Antibody Fv against thioredoxin: design notes

The target is thioredoxin from the Terrabacteria group.

Target sequence: MATLSNVTDSTFESEVLGAQGAVLVDFWAEWCVPCKMLAPVLERVAGELGDQVTIVKLDVQANPETPTRLGVLNLPTMILFRAGQELKRFGGAMPAGKLKQQLLETLA

Starting design, heavy and light chains: VH: QVQLVQSGAEVKKPGASVKVSCKASGYTFTYSNINWVRQAPGQGLEWMGLINPYRGTANYAQKLQGRVTMTTDTSTSTAYMELRSLRSDDTAVYYCARGYLFTGFDYWGQGTLVTVSS VL: DIQMTQSPSSLSASVGDRVTITCKASQNVYEAVGWYQQKPGKAPKRLIYSANKLYSGVPSRFSGSGSGTEFTLTISNLQPEDFATYYCQQLFSTPYTFGQGTKLEIK

Structure prediction before any mutation:
């Protein structure tokens, strides 16, 4: 299982928008139970997809500017980026198989 | 320093429209939402909706859906709220407020009184 | 919509008192609750965010607590400038509804 990196309001531009490959950003908060339930799903998908996608986390309590600017309204929310562009949004928890399928379809 | 300055008071007849402006300064306008909140005389606060300046997208309270439009002009750092088909119970002070996800509204405009009378 | 129910609607207190205002959410809003103070003719001021975090410049005699569906604002050692109307607000999901307000008056 891959360990997921954190990004912040200050590192978002360079680590997500400026990344060479695809990046899936998981917007979460400590009090968000569905976000915690999604965490093992993301670790599994990261392991299975390898370098096809980088999965990172952003804590919205510590980093409120990025999720606000991006129009995140609910948690959990995941947003897939490639070449500095938003490709797709995912709301709510979902099974690893469904998430993996949607990521591969979006990245094809 | 962050500041939100609103347009002046308005008196309207039923059936008319009103458009209130909210000019922001002292921060990056596209990094937050602008929320609109109204308060009828002697009453509590009512959230009306928000506009996201970066995306240009709005979210409205369901009771106002169809009568309200929120927009921004990022070149002037100004938000607008237009309320149509005015009724006497729309008489209120209208506030704009800066907000971030989950943390509430830290800066507020001075308020704009809109009076709707026959 | 998530309803926020404040109690009491009004209360009278003396300078130096400790008062508590309660806000109940109709469903789980976790810690996404703010508290505001409003004086007549003025815009509200944020006191508390994330249920229990004190906003910059707010005196430490103000404190917030709670999670889930029940939240409290406590004001210790009341000062003359604390007599105002107080509102809670849920910030978990739109519409970001307010409580109906609590008017705190000098006895």

The structures and outcomes described here were all computed; no binding was measured.

1. Heavy L101→E put an acid in place of a leucine in CDR-H3 of the starting design, which was the first current lead. Predicted affinity was about the same, so the mutation was not kept. L101 had packed against target V60, P67, V72 and L73, while its backbone hydrogen-bonded to T68. E101 kept the backbone bond but touched only L73 with its side chain. Heavy F102 picked up contacts with V72 and L73, which may have offset the loss of greasy contact.

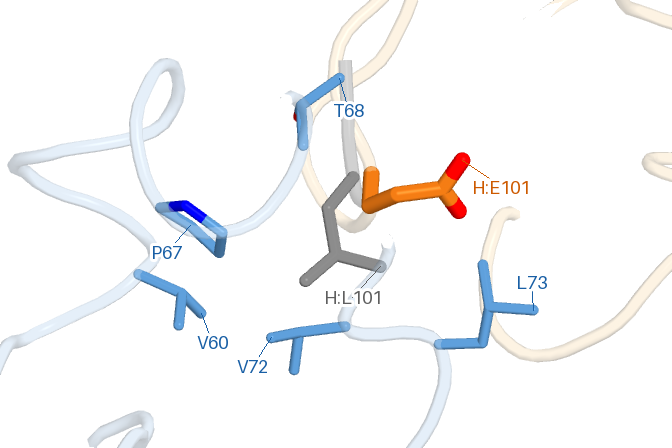
Heavy L101→E, with the old side chain in gray, the new one in orange and target residues V60, P67, T68, V72 and L73 in blue. Each close-up shows one of several predicted models, with close polar atoms joined by dashes; some don't hold up in repeat predictions, and the text doesn't count them.

2. Heavy G99→I added a branched, greasy side chain to CDR-H3. The design was predicted to bind worse, and the current lead stayed as it was. G99 had made only slight contact with target T68, and I99 made no lasting contact at all. Around it, heavy N52 lost its bond to the backbone of R69 and heavy R55 lost its salt bridge with E86, although heavy Y31 gained hydrogen bonds to E65 and T68. The extra bulk probably disturbed the neighbouring loops.

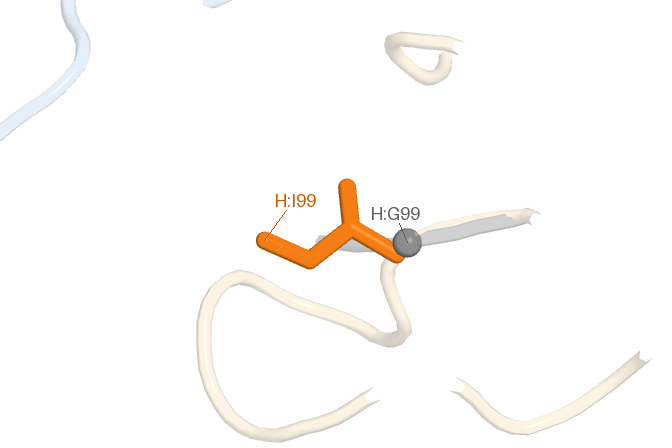
Heavy G99→I, with the old binder laid onto the new pose; no target residue is close enough to be drawn.

3. Heavy Y100→S shortened a large aromatic side chain in CDR-H3. The modelled interaction became much weaker, and the mutation was dropped. Y100 had lain against target P64, E65 and T68, whereas S100 only just reached T68. Heavy F102 and T103 gained some contacts nearby, but heavy L101 lost its backbone bond to T68 and its packing on P67. Serine is probably too small to fill the space the tyrosine had occupied.

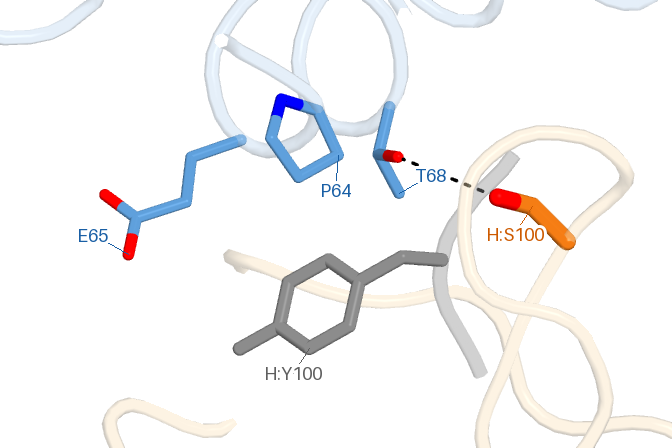
Heavy Y100→S beside target residues P64, E65 and T68.

4. Heavy F102→L exchanged an aromatic side chain in CDR-H3 for a smaller aliphatic one. Predicted affinity hardly moved, and the current lead was left unchanged. Both F102 and L102 packed against target W31, V60 and L75, and no other contact changed. This greasy pocket seems to need a hydrophobic side chain more than an aromatic ring.

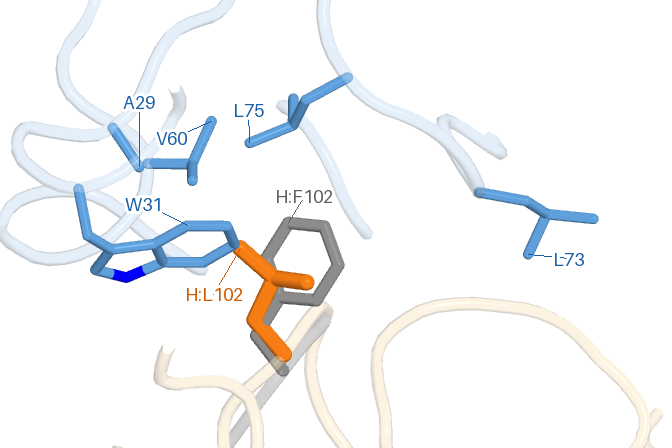
Heavy F102→L beside target residues A29, W31, V60, L73 and L75.

5. Heavy N52→H placed a larger, ring-shaped polar side chain in CDR-H2. This design was predicted to bind worse and was not carried forward. The N52 side chain had hydrogen-bonded to the backbone of both T68 and R69 on the target. H52 kept the bond at T68, lost the one at R69 and packed on G71 instead. The new packing apparently did not make up for the missing bond.

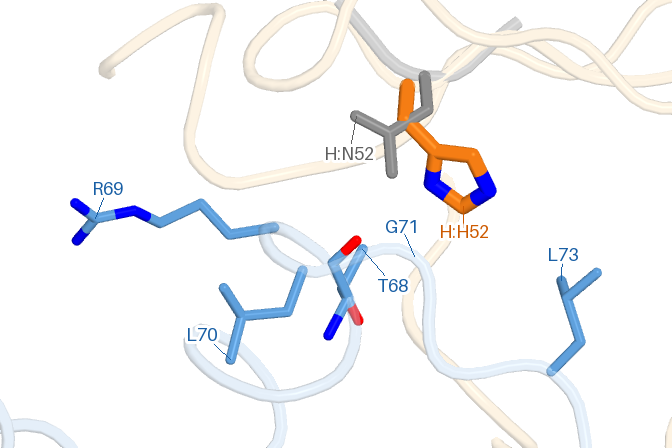
Heavy N52→H beside target residues T68, R69, L70, G71 and L73.

6. Heavy N52→G removed the side chain at the same CDR-H2 position. Predicted affinity was lower, so N52 remained in the current lead. With no side chain to hydrogen-bond to the backbone of T68 and R69, G52 had no lasting contact with the target. Heavy L101 moved from P67 onto T68 and G71, and heavy F102 reached L73. Those extra contacts were probably a poor substitute for the lost polar ones.

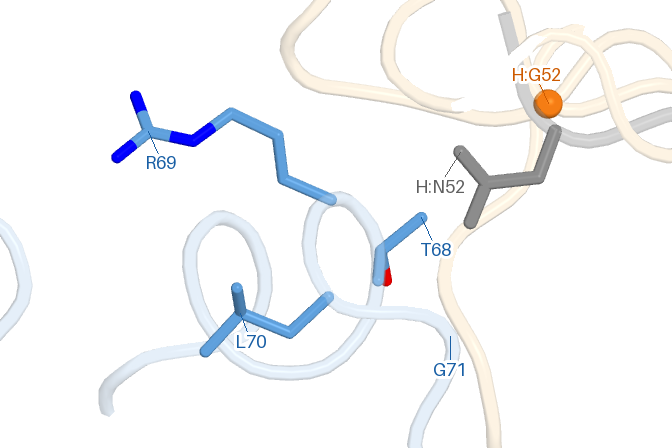
Heavy N52→G beside target residues T68, R69, L70 and G71.

7. Heavy F102→K brought a positive charge to the CDR-H3 position that faces target W31, V60 and L75. The modelled interaction got weaker, and the mutation was set aside. K102 still packed on W31 and its side chain hydrogen-bonded to the backbone of L75, but its packing on V60 and L75 was gone. Elsewhere, heavy N52 lost its bond at R69 and heavy R55 its salt bridge with E86. A charged side chain is likely a poor match for such a greasy surface.

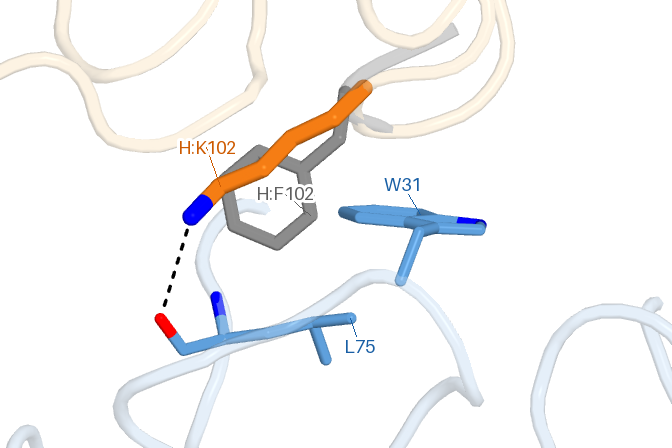
Heavy F102→K, with the old binder laid onto the new pose, beside target residues W31 and L75.

8. Heavy Y100→K tested a long, charged side chain in CDR-H3. It was predicted to bind worse than the current lead, which kept its tyrosine. The listed contacts do not show why: K100 packed against target P64, E65 and T68, just as Y100 had, and nothing else changed. Although E65 is acidic, no salt bridge to it appeared. The cost of burying a charge may have played a part.

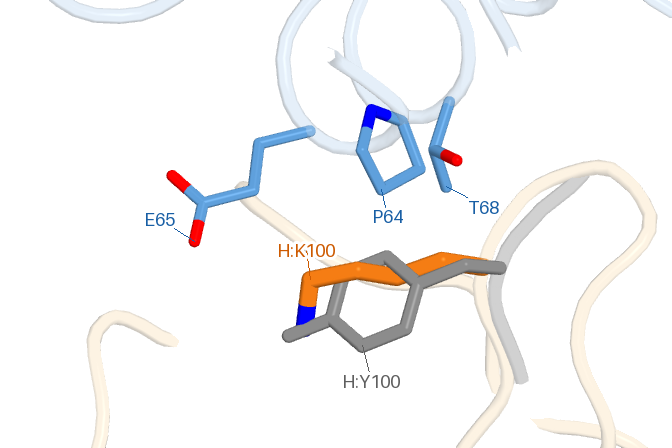
Heavy Y100→K beside target residues P64, E65 and T68.

9. Heavy S32→E introduced a larger, negatively charged side chain in CDR-H1. Predicted affinity was much lower, and the mutation was rejected. Both S32 and E32 only grazed target T68, and the sole other change was a new contact between heavy F102 and L73. The contacts therefore do not account for so large a drop, though the added size and charge may be awkward in this tight spot.

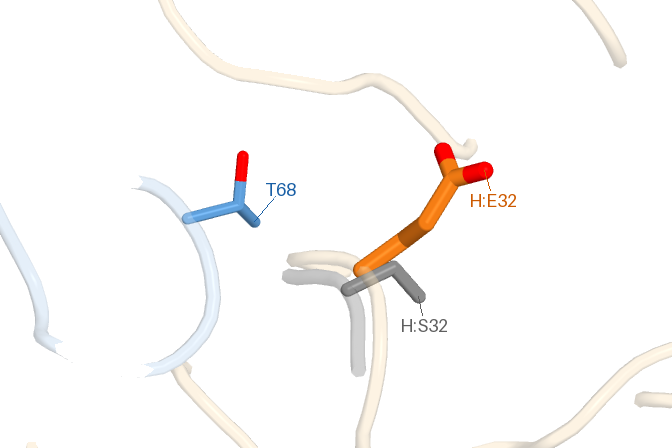
Heavy S32→E beside target residue T68.

10. Light F92→L replaced an aromatic side chain in CDR-L3 with leucine. The design was predicted to bind better and became the current lead. Both F92 and L92 packed on target W31. Light S50 gained a hydrogen bond to Q61, and heavy L101 shifted from P67 to T68 and G71, while heavy R55 lost its salt bridge with E86. The smaller leucine may simply fit better against the tryptophan, but the mixed changes leave that uncertain.

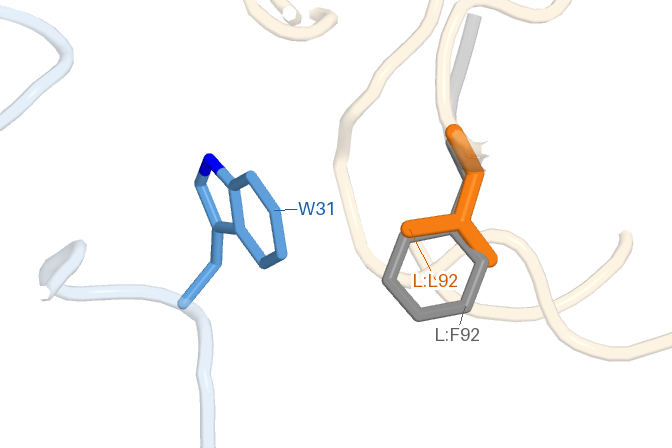
Light F92→L beside target residue W31.

11. Light A32→V, in CDR-L1, was made on top of L92. The modelled interaction got stronger again, so the current lead now carried both light-chain mutations. A32 and V32 each packed on target W31, but valine offers more greasy surface, which may have helped. Light E31 gained a hydrogen bond to Q61, and the salt bridge between heavy R55 and E86 returned. In exchange, heavy Y31 lost its contact with E65 and heavy N33 its contact with T68.

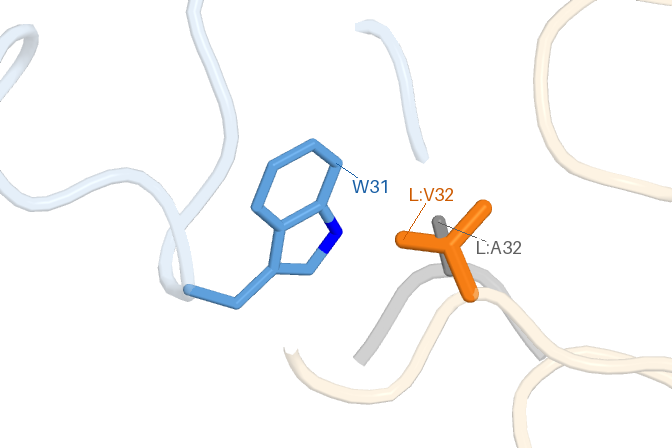
Light A32→V beside target residue W31.

12. Heavy R55→M swapped a charged side chain in CDR-H2 for an uncharged one of similar length. Predicted affinity was lower, and R55 stayed in the current lead. The arginine had packed on target L70 and R89 and formed a salt bridge with E86, despite the like charge of R89 nearby. M55 kept only the packing on L70. Losing the charge pairing with E86 is a likely reason for the decline.

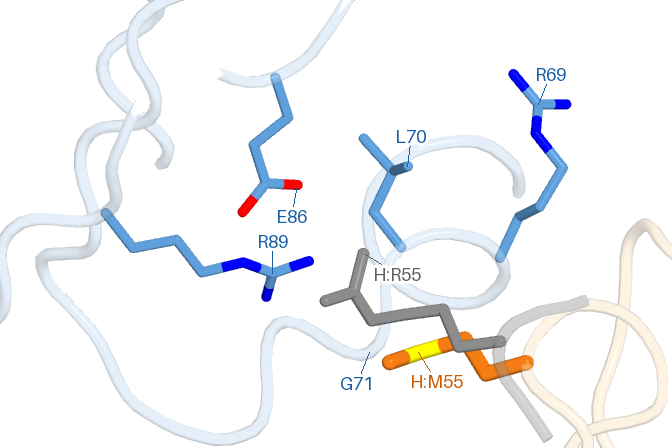
Heavy R55→M beside target residues R69, L70, G71, E86 and R89.

13. Heavy Y100→L returned to the CDR-H3 position already tried with serine and lysine. This time the modelled interaction was about as strong as before, and the current lead did not change. L100 packed against target P64, E65 and T68, the same three residues as Y100. The position appears to accept a bulky, uncharged side chain without requiring the aromatic ring or hydroxyl of tyrosine.

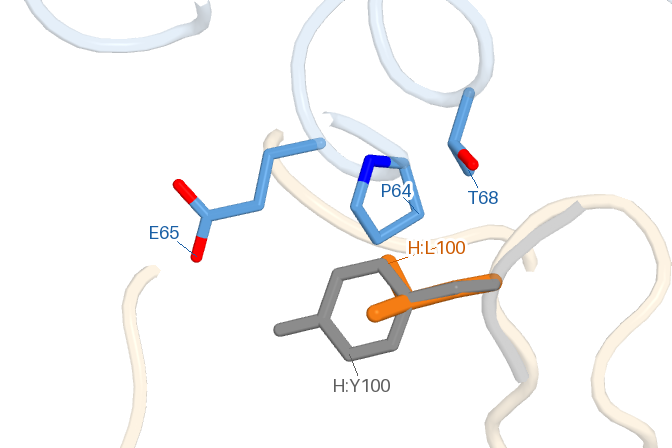
Heavy Y100→L beside target residues P64, E65 and T68.

14. Heavy S32→A removed only a hydroxyl from CDR-H1. Predicted affinity was essentially unchanged, and serine was retained. Like S32, A32 made no more than slight contact with target T68, and no other contact shifted. The serine hydroxyl therefore seems to contribute little, and a small, uncharged residue appears to be enough here.

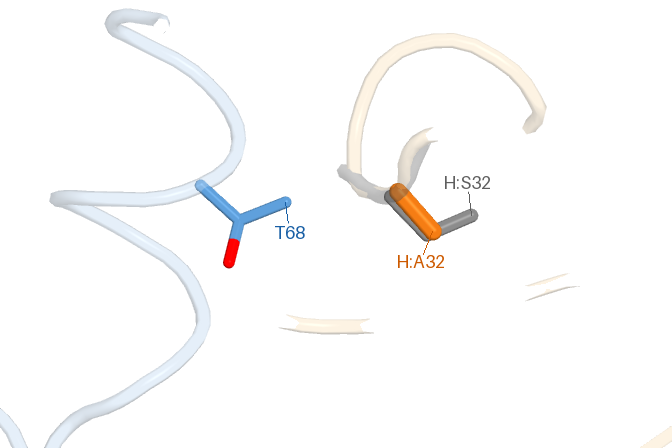
Heavy S32→A beside target residue T68.

15. Heavy N52→S tried a short polar side chain in CDR-H2. The design was predicted to bind much worse, so N52 was kept. S52 lost both hydrogen bonds to the backbone of target T68 and R69 and had no lasting contact of its own. The salt bridge from heavy R55 to E86, the bond from light E31 to Q61 and the packing of light L92 on W31 also disappeared. Serine is polar but probably too short to replace asparagine.

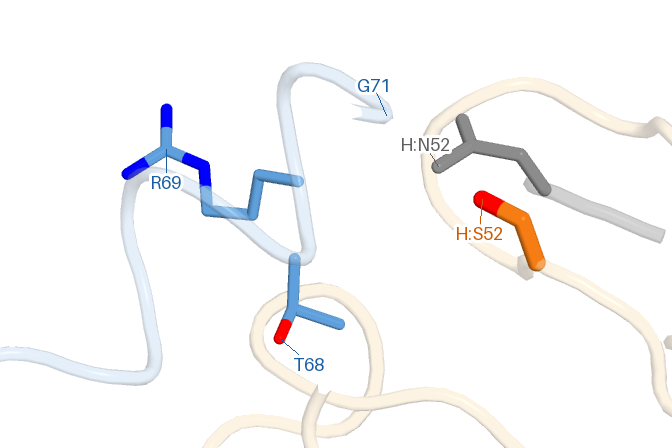
Heavy N52→S beside target residues T68, R69 and G71.

16. Heavy Y31→E put a negative charge at the edge of CDR-H1. Predicted affinity stayed about level, and the mutation was not adopted. Y31 had both packed on and hydrogen-bonded to target R69. E31 made neither contact and sat near the like-charged E65, while heavy Y100 lost its packing on P64. Heavy N59 did gain a contact with L73. The Y31 contacts may contribute little to the predicted affinity.

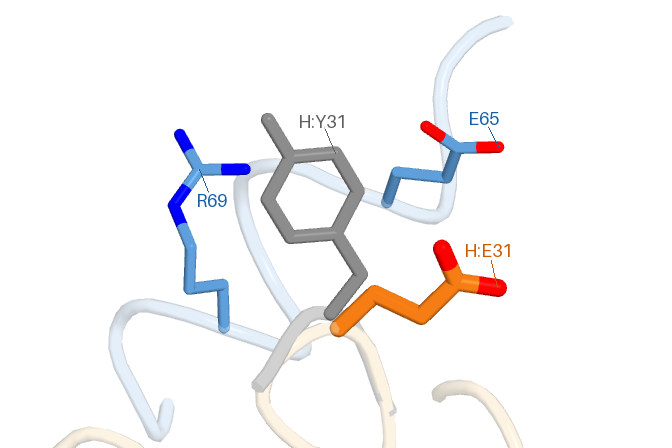
Heavy Y31→E beside target residues E65 and R69.

17. Heavy Y31→N made the same CDR-H1 position smaller but kept it polar. The predicted affinity again matched that of the current lead, which remained in place. N31 retained the hydrogen bond to target R69 but not the packing, and heavy T30 added a hydrogen bond to the same residue. As with glutamate, losing the tyrosine ring had no clear cost, which suggests a tolerant position.

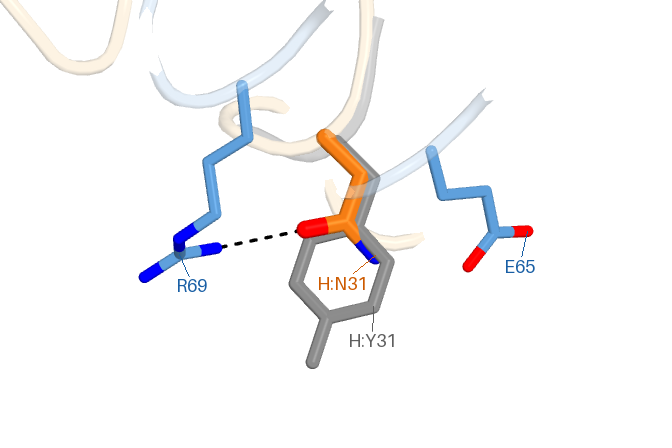
Heavy Y31→N beside target residues E65 and R69.

18. Heavy G99→Y placed a large aromatic side chain at the CDR-H3 glycine. The modelled interaction became much weaker, and G99 was kept. Y99 touched target T68 no more than glycine had. Heavy Y31 gained a contact with E65, and heavy N33 and L101 each gained one with T68, so the contact changes do not explain the loss. As with isoleucine, the likely problem is bulk where the loop has little room.

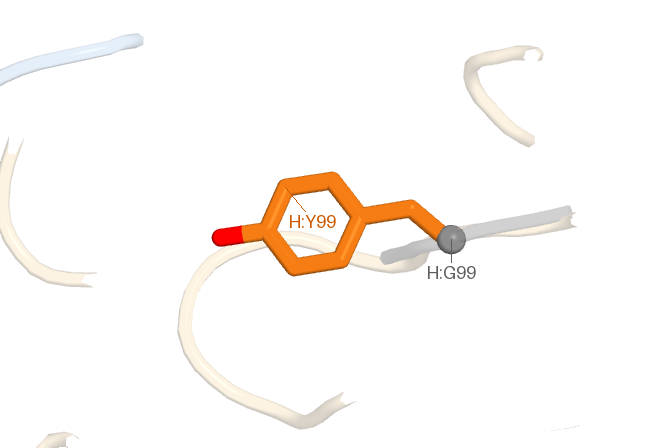
Heavy G99→Y; no target residue is close enough to be drawn.

The overall best design carried light A32→V/F92→L and was predicted to bind far better than the starting design.

Final design, heavy and light chains: VH: QVQLVQSGAEVKKPGASVKVSCKASGYTFTYSNINWVRQAPGQGLEWMGLINPYRGTANYAQKLQGRVTMTTDTSTSTAYMELRSLRSDDTAVYYCARGYLFTGFDYWGQGTLVTVSS VL: DIQMTQSPSSLSASVGDRVTITCKASQNVYEVVGWYQQKPGKAPKRLIYSANKLYSGVPSRFSGSGSGTEFTLTISNLQPEDFATYYCQQLLSTPYTFGQGTKLEIK

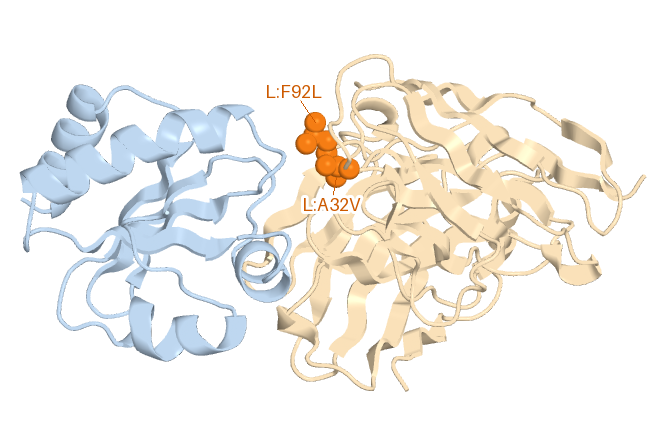
The whole final complex, with the target in pale blue, the binder in pale orange and the side chains that differ from the start as orange spheres.

What this target wants from a binder, as far as the predictions go, is a greasy contact around W31 combined with precise polar contacts along the 68–71 stretch. On the light chain, they favor leucine at 92 and valine at 32, both against W31. On the heavy chain, position 102 should be hydrophobic, phenylalanine or leucine, to cover W31, V60 and L75; lysine was predicted to be worse.

Heavy 52 should stay asparagine, whose side chain reaches the backbone of both T68 and R69. Histidine, glycine and serine all lowered predicted affinity. Heavy 55 favors arginine, which can pair with E86. Heavy 100 needs a bulky, uncharged side chain over P64, E65 and T68: tyrosine and leucine were comparable, while serine and lysine lost ground.

Some positions matter for what they leave out. Heavy 99 is best kept as glycine, and heavy 32 small and uncharged. Heavy 31 tolerated quite different side chains, and heavy 101 accepted glutamate, though that was tested only in the starting design. More contacts did not always mean higher predicted affinity, so a new contact is worth little if it costs a well-placed hydrogen bond or crowds a tight loop.